The target is the ferredoxin-type protein NapF from a Rhodocyclaceae bacterium.

Target sequence (residues written without a prefix): MRSSGASSLQPQRRLFLLGRVVSRTFPRPPGTLPDADLASQCDACGLCAQACPSHIIVMTERLPRLDFSAGECTFCQRCGEACPTGAIRPSEERRLSWQATIGAACLAIRGVECRTCGEHCDARAIRFRPVAGRPRLPEVDPESCTGCGACMAPCPTAAIEFNPMTECTA

Starting antibody Fv (heavy chain H: and light chain L:, each numbered sequentially): VH: EVQLVQSGAEVKKPGESLRISCKGSGYSFTNSIISWVRQMPGKGLEWMGRIHPKFDIINYSPSFQGHVTLSADKSISTAYLQWSSLKASDTAIYYCARRALKELKSSFSWGQGTLVTVSS VL: DIQMTQSPSSLSASVGDRVTITCRASQSKSNNLNWYQQKPGKAPKLLIYAVDKLQSGVPSRFSGRLSGTDFTLTISSLQPEDFATYYCQQSDYPLITFGQGTKVEIK

This is the structural model for those sequences.
Amino acid sequence: MRSSGASSLQPQRRLFLLGRVVSRTFPRPPGTLPDADLASQCDACGLCAQACPSHIIVMTERLPRLDFSAGECTFCQRCGEACPTGAIRPSEERRLSWQATIGAACLAIRGVECRTCGEHCDARAIRFRPVAGRPRLPEVDPESCTGCGACMAPCPTAAIEFNPMTECTA
Amino acid sequence: EVQLVQSGAEVKKPGESLRISCKGSGYSFTNSIISWVRQMPGKGLEWMGRIHPKFDIINYSPSFQGHVTLSADKSISTAYLQWSSLKASDTAIYYCARRALKELKSSFSWGQGTLVTVSS
Amino acid sequence: DIQMTQSPSSLSASVGDRVTITCRASQSKSNNLNWYQQKPGKAPKLLIYAVDKLQSGVPSRFSGRLSGTDFTLTISSLQPEDFATYYCQQSDYPLITFGQGTKVEIK
């Protein structure tokens, strides 16, 4: 079996010694159960990956994860419709729990004009802030970012990472 | 009641083609995944592949890739297993097996089996 | 190599005996393992689904359990109709895998 390409994420070690299960180590398809319930419900059949028109769902440790190196989530609900157990359910929510962050390899941060991520962001979540004497700097608006991953593959220096929103005070 | 009724026994010669069928009733065909399972005389169960009729997704076991073709006709709730050129080693009982979608039960409901005999 | 190892391949037992059959899976937290009974000339029949759930109409002497990476089928008191071959079955993306089978014979 050949996966969709190199993974940009490292698996997290489980930390039972801290009195909690560390969940949410990977971005999941829309409508996926919380990680605590996912392992008991998912039967590792891979039908969600095969139904995904963007081919961004990869089975890792027998569970589905998103790998945006091959494309983006279009929120089409096919993965939930294909899932036989209900571990992924069709969802009308058009926002994932992970969002884009711009890293130091960004051309604009390094002084080279680049707007590629903004051109691929349909949610218009990436704005370019003026900076005197430098190219405009991309900034991700967390309120607007859907987590779709569209900006990741086109980035010429692979400067975009996806991180969970677990740092919110909610 | 969920029922899977398979076509009757077949006696064939090597090199001949064959298509056997599995007709379902008592459930939504598009709410199903249909697998085919081979059992050679005196041997265990071997999964050959599956079809997801709603999306026309087909997966083959590596041992059967290129040797058989799976298909389905949704209009008559029927799945098919087909050989373009039979070998004597294809002599076996072939089961179709259904898994329901959107249920915690991931197990198969089985057809009665189709005996295929391939001999000169 | 097979990723699901079923043992023993056969056993002899008497009516009333307690019988245990084991399948070892490649991953301990996989989720949906099923047990089937097959008698000669018949299609397999579901006994246990989702590791430990008894199928409707199956006698309570049959039970399933997971311990570590080992899935077990137990028949608490073997009856004459239980002499058959037993298979475990699990999904292992992208494949579905059956154990090799355990033939339970009259001693």
């Amino acid at each position: 079996m050949r996966s969709s390409g190199a993974s940009s994420l490292q698996p997290q070690r489980r930390l039972f010694l801290l009195g909690r299960v560390v969940s949410r180590t990977f971005p999941r398809p829309p409508g996926t159960l919380p990680d605590a319930d996912l392992a008991s419900q998912c039967d590792a059949c891979g039908l969600c990956a095969q139904a995904c028109p963007s081919h961004i769902i990869v089975m890792t440790e027998r569970l589905p994860r998103l790998d945006f190196s091959a494309g983006e989530c279009t929120f089409c609900q096919r993965c939930g419709e294909a899932c036989p157990t209900g571990a992924i359910r069709p969802s009308e929510e058009r926002r994932l729990s992970w969002q884009a962050t711009i890293g130091a390899a960004c051309l604009a941060i390094r002084g080279v004009e680049c707007r590629t991520c903004g051109e691929h962001c349909d949610a218009r979540a990436i704005r370019f802030r003026p900076v005197a004497g430098r190219p405009r700097l991309p900034e991700v608006d967390p309120e607007s970012c859907t987590g779709c991953g569209a900006c990741m593959a086109p980035c010429p220096t692979a400067a975009i990472e996806f991180n969970p929103m677990t740092e919110c005070t909610a | 009641e969920v029922q899977l009724v398979q076509s009757g026994a077949e006696v064939k010669k090597p090199g001949e083609s064959l298509r056997i069928s599995c007709k379902g009733s008592g459930y939504s065909f598009t709410n199903s995944i249909i697998s085919w399972v081979r059992q050679m005389p005196g041997k265990g169960l071997e999964w050959m592949g599956r079809i997801h009729p709603k999306f026309d997704i087909i997966n083959y076991s590596p041992s059967f890739q290129g040797h058989v073709t799976l298909s389905a006709d949704k209009s008559i709730s029927t799945a098919y297993l087909q050989w373009s050129s039979l070998k004597a080693s294809d002599t076996a009982i072939y089961y179709c097996a259904r898994r329901a979608l959107k249920e915690l039960k991931s197990s198969f409901s089985w057809g009665q089996g189709t005996l295929v005999t391939v001999s000169s | 190599d097979i990723q699901m190892t079923q043992s023993p391949s056969s056993l002899s037992a008497s009516v009333g005996d307690r019988v245990t059959i084991t399948c070892r899976a490649s991953q301990s937290k996989s989720n949906n393992l099923n047990w089937y009974q097959q008698k000669p000339g018949k299609a397999p029949k579901l006994l246990i689904y989702a590791v430990d759930k008894l199928q409707s109409g199956v006698p309570s002497r049959f039970s399933g359990r997971l311990s570590g990476t080992d899935f077990t089928l137990t028949i608490s008191s073997l009856q004459p109709e239980d002499f058959a071959t037993y298979y475990c079955q699990q999904s292992d993306y992208p494949l579905i895998t059956f154990g090799q089978g355990t033939k339970v014979e009259i001693k």

All structures and binding outcomes here come from computation, not experiment.

The first mutant combines H:F55Y and H:I58T in CDR-H2, and the modelled interaction gets far weaker. In the starting design, H:F55 rests against R78, E81 and A82, while H:I58 grazes Q50. The mutant cannot be placed reliably on the target, so neither substitution can be singled out. The starting design remains the reference, the best design so far and the parent of the next mutant.

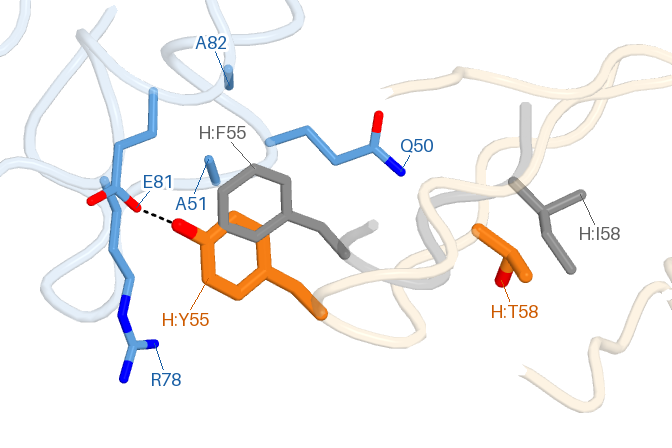
H:F55Y and H:I58T near Q50, R78, E81 and A82, with old side chains gray, new ones orange and target residues blue. These views use one predicted model apiece and draw its polar contacts as dashes; the text goes by what most predictions agree on, which may be fewer bonds.

L:Y93Q, in CDR-L3, leaves predicted affinity about the same. The tyrosine contacts C45, G46 and M59 and forms a backbone-to-backbone hydrogen bond with A44. Glutamine contacts A44 and C45, and its backbone bonds to D43 and R62, while L:N32 loses D43 and L:S91 loses R62. These exchanges seem to cancel, and the reference stands.

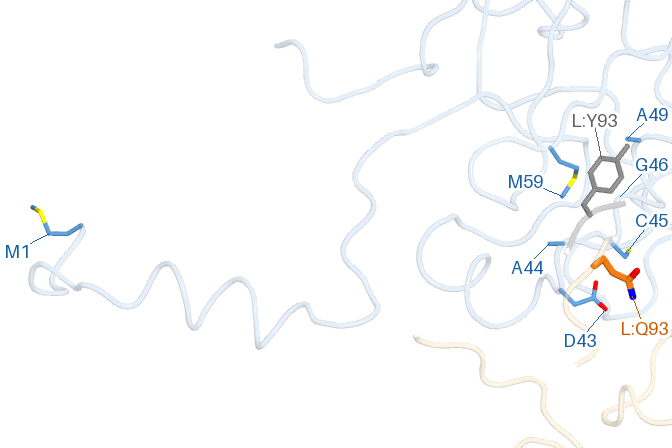
L:Y93Q beside D43, A44, C45, G46 and M59.

Together, H:L101F in CDR-H3 and L:N32R in CDR-L1 are expected to enhance affinity. Leucine touches only P84, whereas phenylalanine spreads over A82, C83 and P84. Arginine keeps the asparagine's contact with D43 and adds C42. The broader packing may outweigh the hydrogen bonds lost from H:K102 to G80 and P84 and from H:E103 to P84, though each substitution's share is unknown. Both enter the reference.

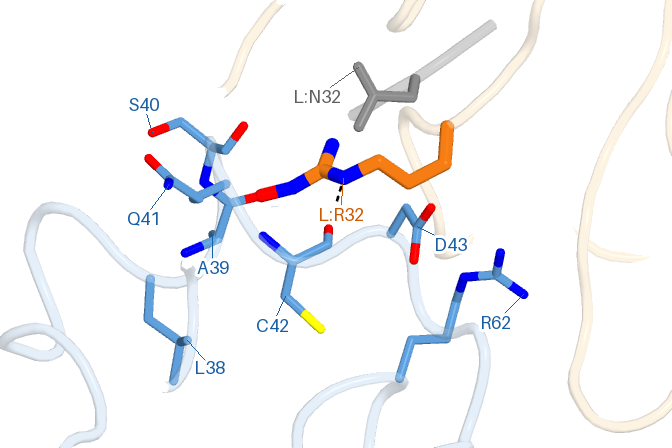
L:N32R near Q41, C42, D43 and R62.

With L:Y93G, the modelled interaction gets stronger. Glycine gives up the tyrosine's packing against C45, G46, Q50 and M59, and its backbone hydrogen bond moves from A44 to D43. Glutamine makes the same shift without benefit, so that bond alone does not explain the gain. Glycine's backbone freedom may let the loop settle with less strain. It is carried forward.

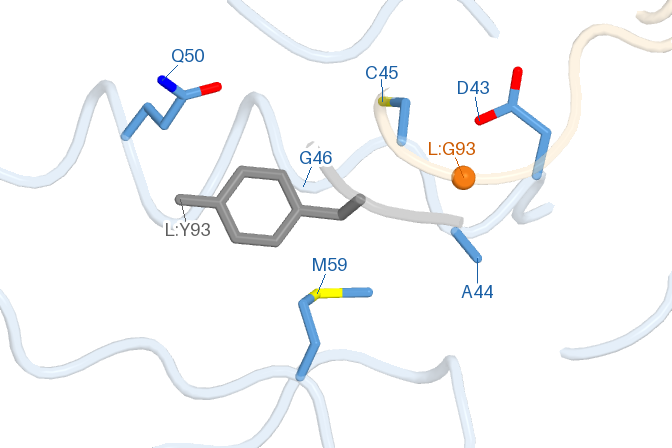
L:Y93G with D43, A44, C45, G46, Q50 and M59.

H:R99G, in CDR-H3, is expected to reduce affinity. The arginine forms a salt bridge with D43 and leans on P84, whereas glycine makes no lasting contact. H:R50 and H:H52 also lose their hydrogen bonds to the backbones of C45 and A82, respectively, suggesting that the long cationic side chain helps seat the heavy chain. The reference keeps arginine.

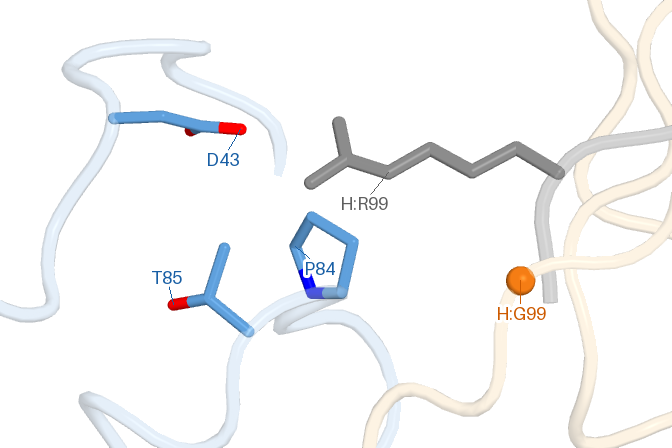
H:R99G near D43, P84 and T85.

Pairing H:I33W in CDR-H1 with H:I57T in CDR-H2 makes the modelled interaction much weaker. In the reference, H:I33 lies against L47 and P84, and H:I57 against Q50 and A51. Tryptophan may be too bulky or threonine too polar, but the mutant yields no trustworthy bound structure to check either idea against. Both are dropped.

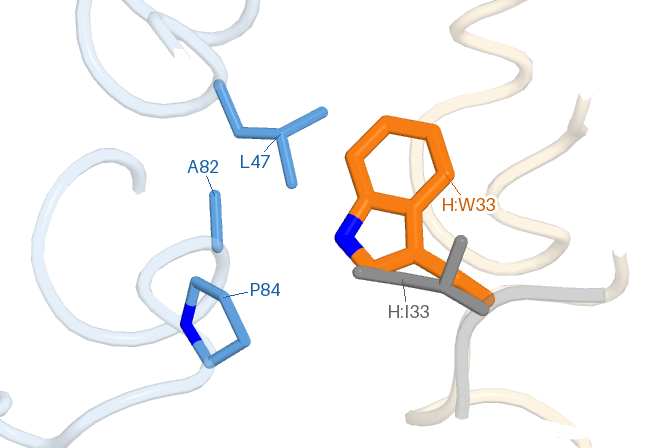
H:I33W overlaid on the reference pose, beside L47, A82 and P84.

Predicted affinity hardly moves with H:L104H in CDR-H3. Leucine sits against Q41 and histidine only brushes it, which suggests that this contact contributes little. The reference is unchanged.

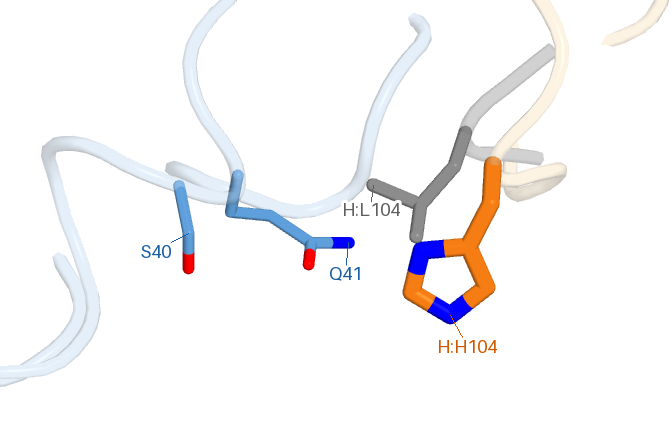
H:L104H next to S40 and Q41.

The mutant carrying H:F55L in CDR-H2 and L:S91D in CDR-L3 shows a stronger modelled interaction. Leucine retains the ring's contacts with E81 and A82 but no longer reaches R78. Aspartate, like serine, only skims D43. Elsewhere, H:I33 loses L47, H:F101 loses C83, and the salt bridge between H:K54 and E81 disappears. These contacts do not account for the gain or show which substitution supplies it. The pair joins the reference.

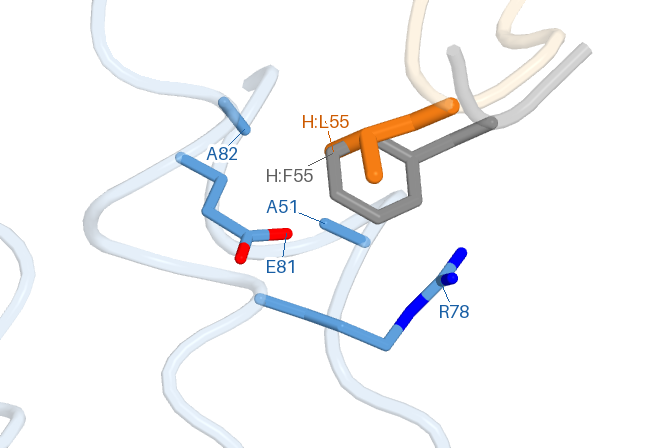
H:F55L near A51, R78, E81 and A82.

H:I57P in CDR-H2 plus H:F101Y in CDR-H3 is expected to reduce affinity sharply. The reference has H:I57 on Q50 and A51 and H:F101 on A82 and P84, but the mutant's binding position is uncertain. Proline could distort the backbone, or the tyrosine hydroxyl could be buried without a partner. The two effects cannot be separated, and neither substitution is kept.

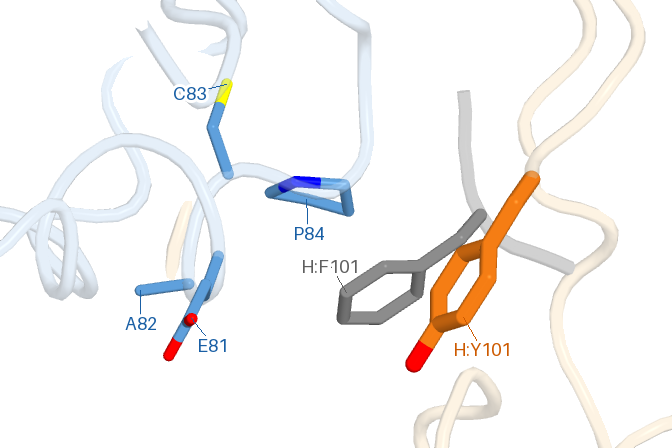
H:F101Y overlaid on the reference pose, with E81, A82, C83 and P84.

When H:K102Y is introduced in CDR-H3, the modelled interaction gets stronger. Lysine donates hydrogen bonds to the backbones of G80 and C83. Tyrosine trades these for packing against P84, G86 and R89 and preserves the main-chain bond to P84, while neighbouring H:F101 regains C83. A flat ring probably suits this loop's proline and glycine surface better than a flexible, charged chain does. This mutant becomes the reference.

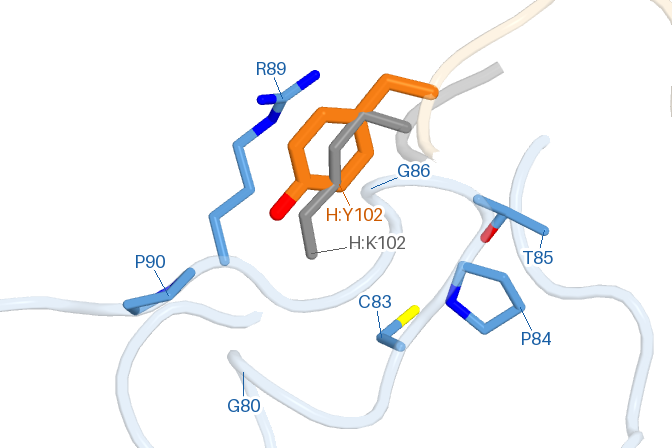
H:K102Y among G80, C83, P84, G86 and R89.

Combining H:F101M in CDR-H3 with L:Q55E in CDR-L2 has no clear effect on expected affinity. Methionine covers A82, C83 and P84 as phenylalanine does, and neither residue at L:55 engages the target. H:Y102 gains contacts with G80 and P90 but loses G86, and the H:R99 salt bridge and the H:R50 bond to C45 disappear. Gains and losses may balance, and the reference stays.

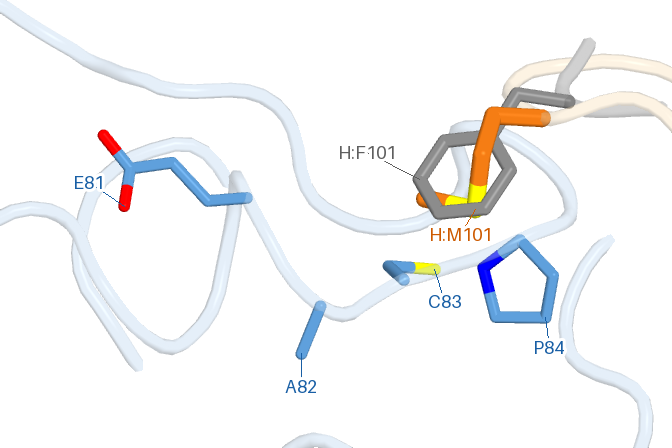
H:F101M beside E81, A82, C83 and P84.

H:I57V in CDR-H2 and L:D92E in CDR-L3 jointly weaken the modelled interaction. Valine, one carbon smaller, holds Q50 and A51 but misses L47, which isoleucine reaches in the current reference. The longer glutamate maintains the aspartate's salt bridge to R62 and also presses against R62 and D43. Meanwhile, H:I33 loses P84 and H:H52 loses its bond to A82. Thinner packing or repulsion from D43 could be responsible. Neither substitution is retained.

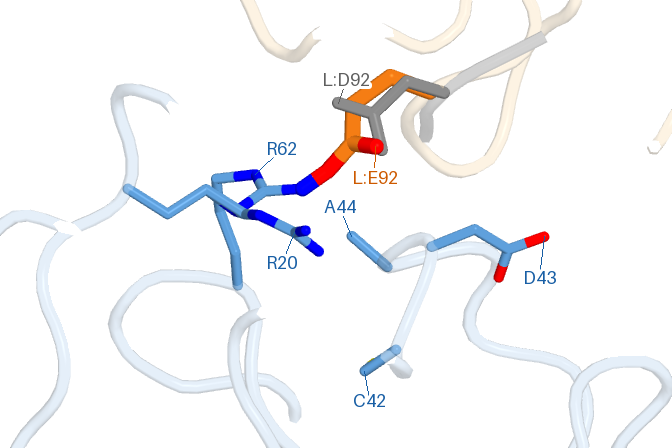
L:D92E near C42, D43, A44 and R62.

H:D56S, in CDR-H2, is predicted to be roughly neutral. Neither side chain makes a steady contact with the target, which may be why removing the charge matters little. The reference keeps aspartate.

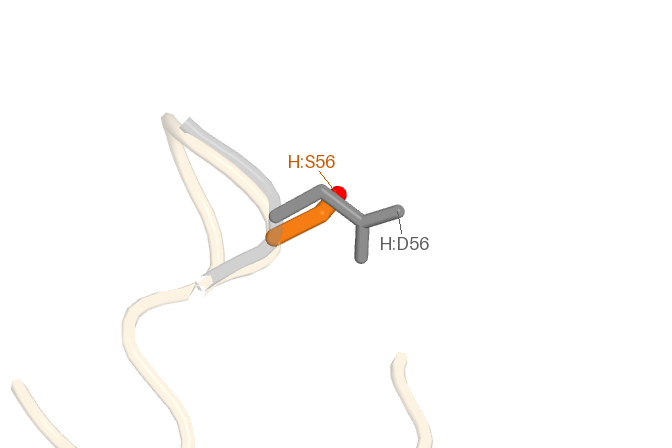
H:D56S, with no target residue close enough to draw.

With H:P53I in CDR-H2 and H:F101M in CDR-H3, the modelled interaction stays about as strong. H:53 has no persistent target contact as either residue, and methionine covers A82 and P84 but not C83. H:Y102 exchanges packing on G86 and R89 for a hydrogen bond to the E81 backbone. Methionine again appears tolerated, but the reference is not replaced.

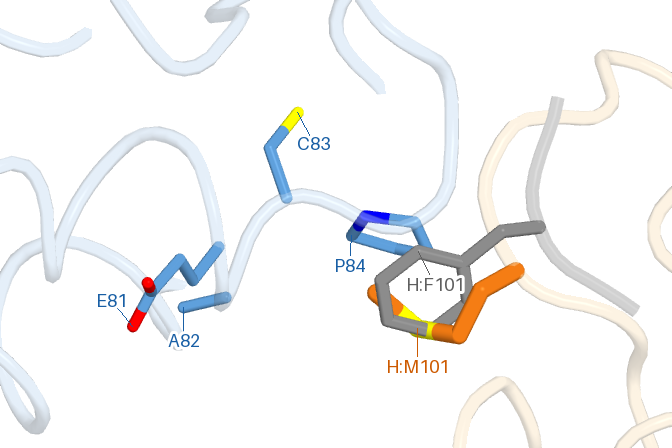
H:F101M in this mutant, near E81, A82, C83 and P84.

The best design overall carries H:F55L, H:L101F, H:K102Y, L:N32R, L:S91D and L:Y93G. Its interface is confidently predicted, and its modelled interaction is far stronger than that of the starting design.

Final sequence: VH: EVQLVQSGAEVKKPGESLRISCKGSGYSFTNSIISWVRQMPGKGLEWMGRIHPKLDIINYSPSFQGHVTLSADKSISTAYLQWSSLKASDTAIYYCARRAFYELKSSFSWGQGTLVTVSS VL: DIQMTQSPSSLSASVGDRVTITCRASQSKSNRLNWYQQKPGKAPKLLIYAVDKLQSGVPSRFSGRLSGTDFTLTISSLQPEDFATYYCQQDDGPLITFGQGTKVEIK

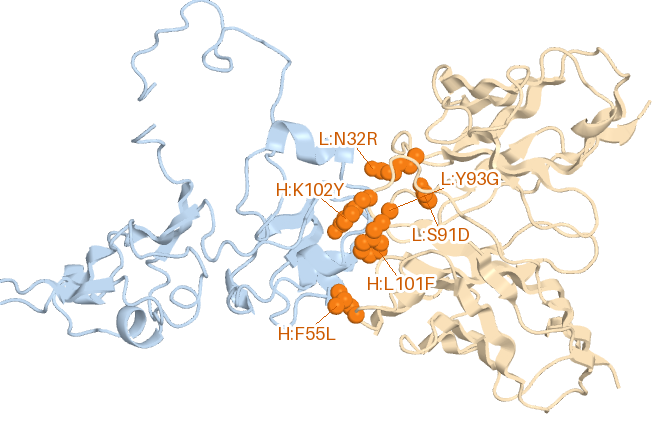
The final complex, with the target pale blue, the binder pale orange and side chains that differ from the start as orange spheres.

Against this target, the predictions favor broad, largely nonpolar coverage around P84. That means tyrosine at H:102, reaching G86 and R89, and a sizeable hydrophobic residue at H:101, either phenylalanine or apparently methionine, though both are assessed only in paired substitutions. Aliphatic side chains complete the surface, with H:I33 on P84, H:L55 on E81 and A82, and H:I57 on L47, Q50 and A51.

On the polar side, they favor arginine at H:99 opposite D43 and glycine at L:93 against the D43 backbone. The best design also has L:D92 paired with R62, L:R32 on Q41 and D43, and hydrogen bonds from the unvaried H:R50, H:H52 and H:N59. H:56 and H:104 seem more forgiving. The predictions disfavor removing the H:R99 side chain, pairing H:F55Y with H:I58T, and every tested replacement of H:I57, although each of those comes with a second substitution that could be the cause.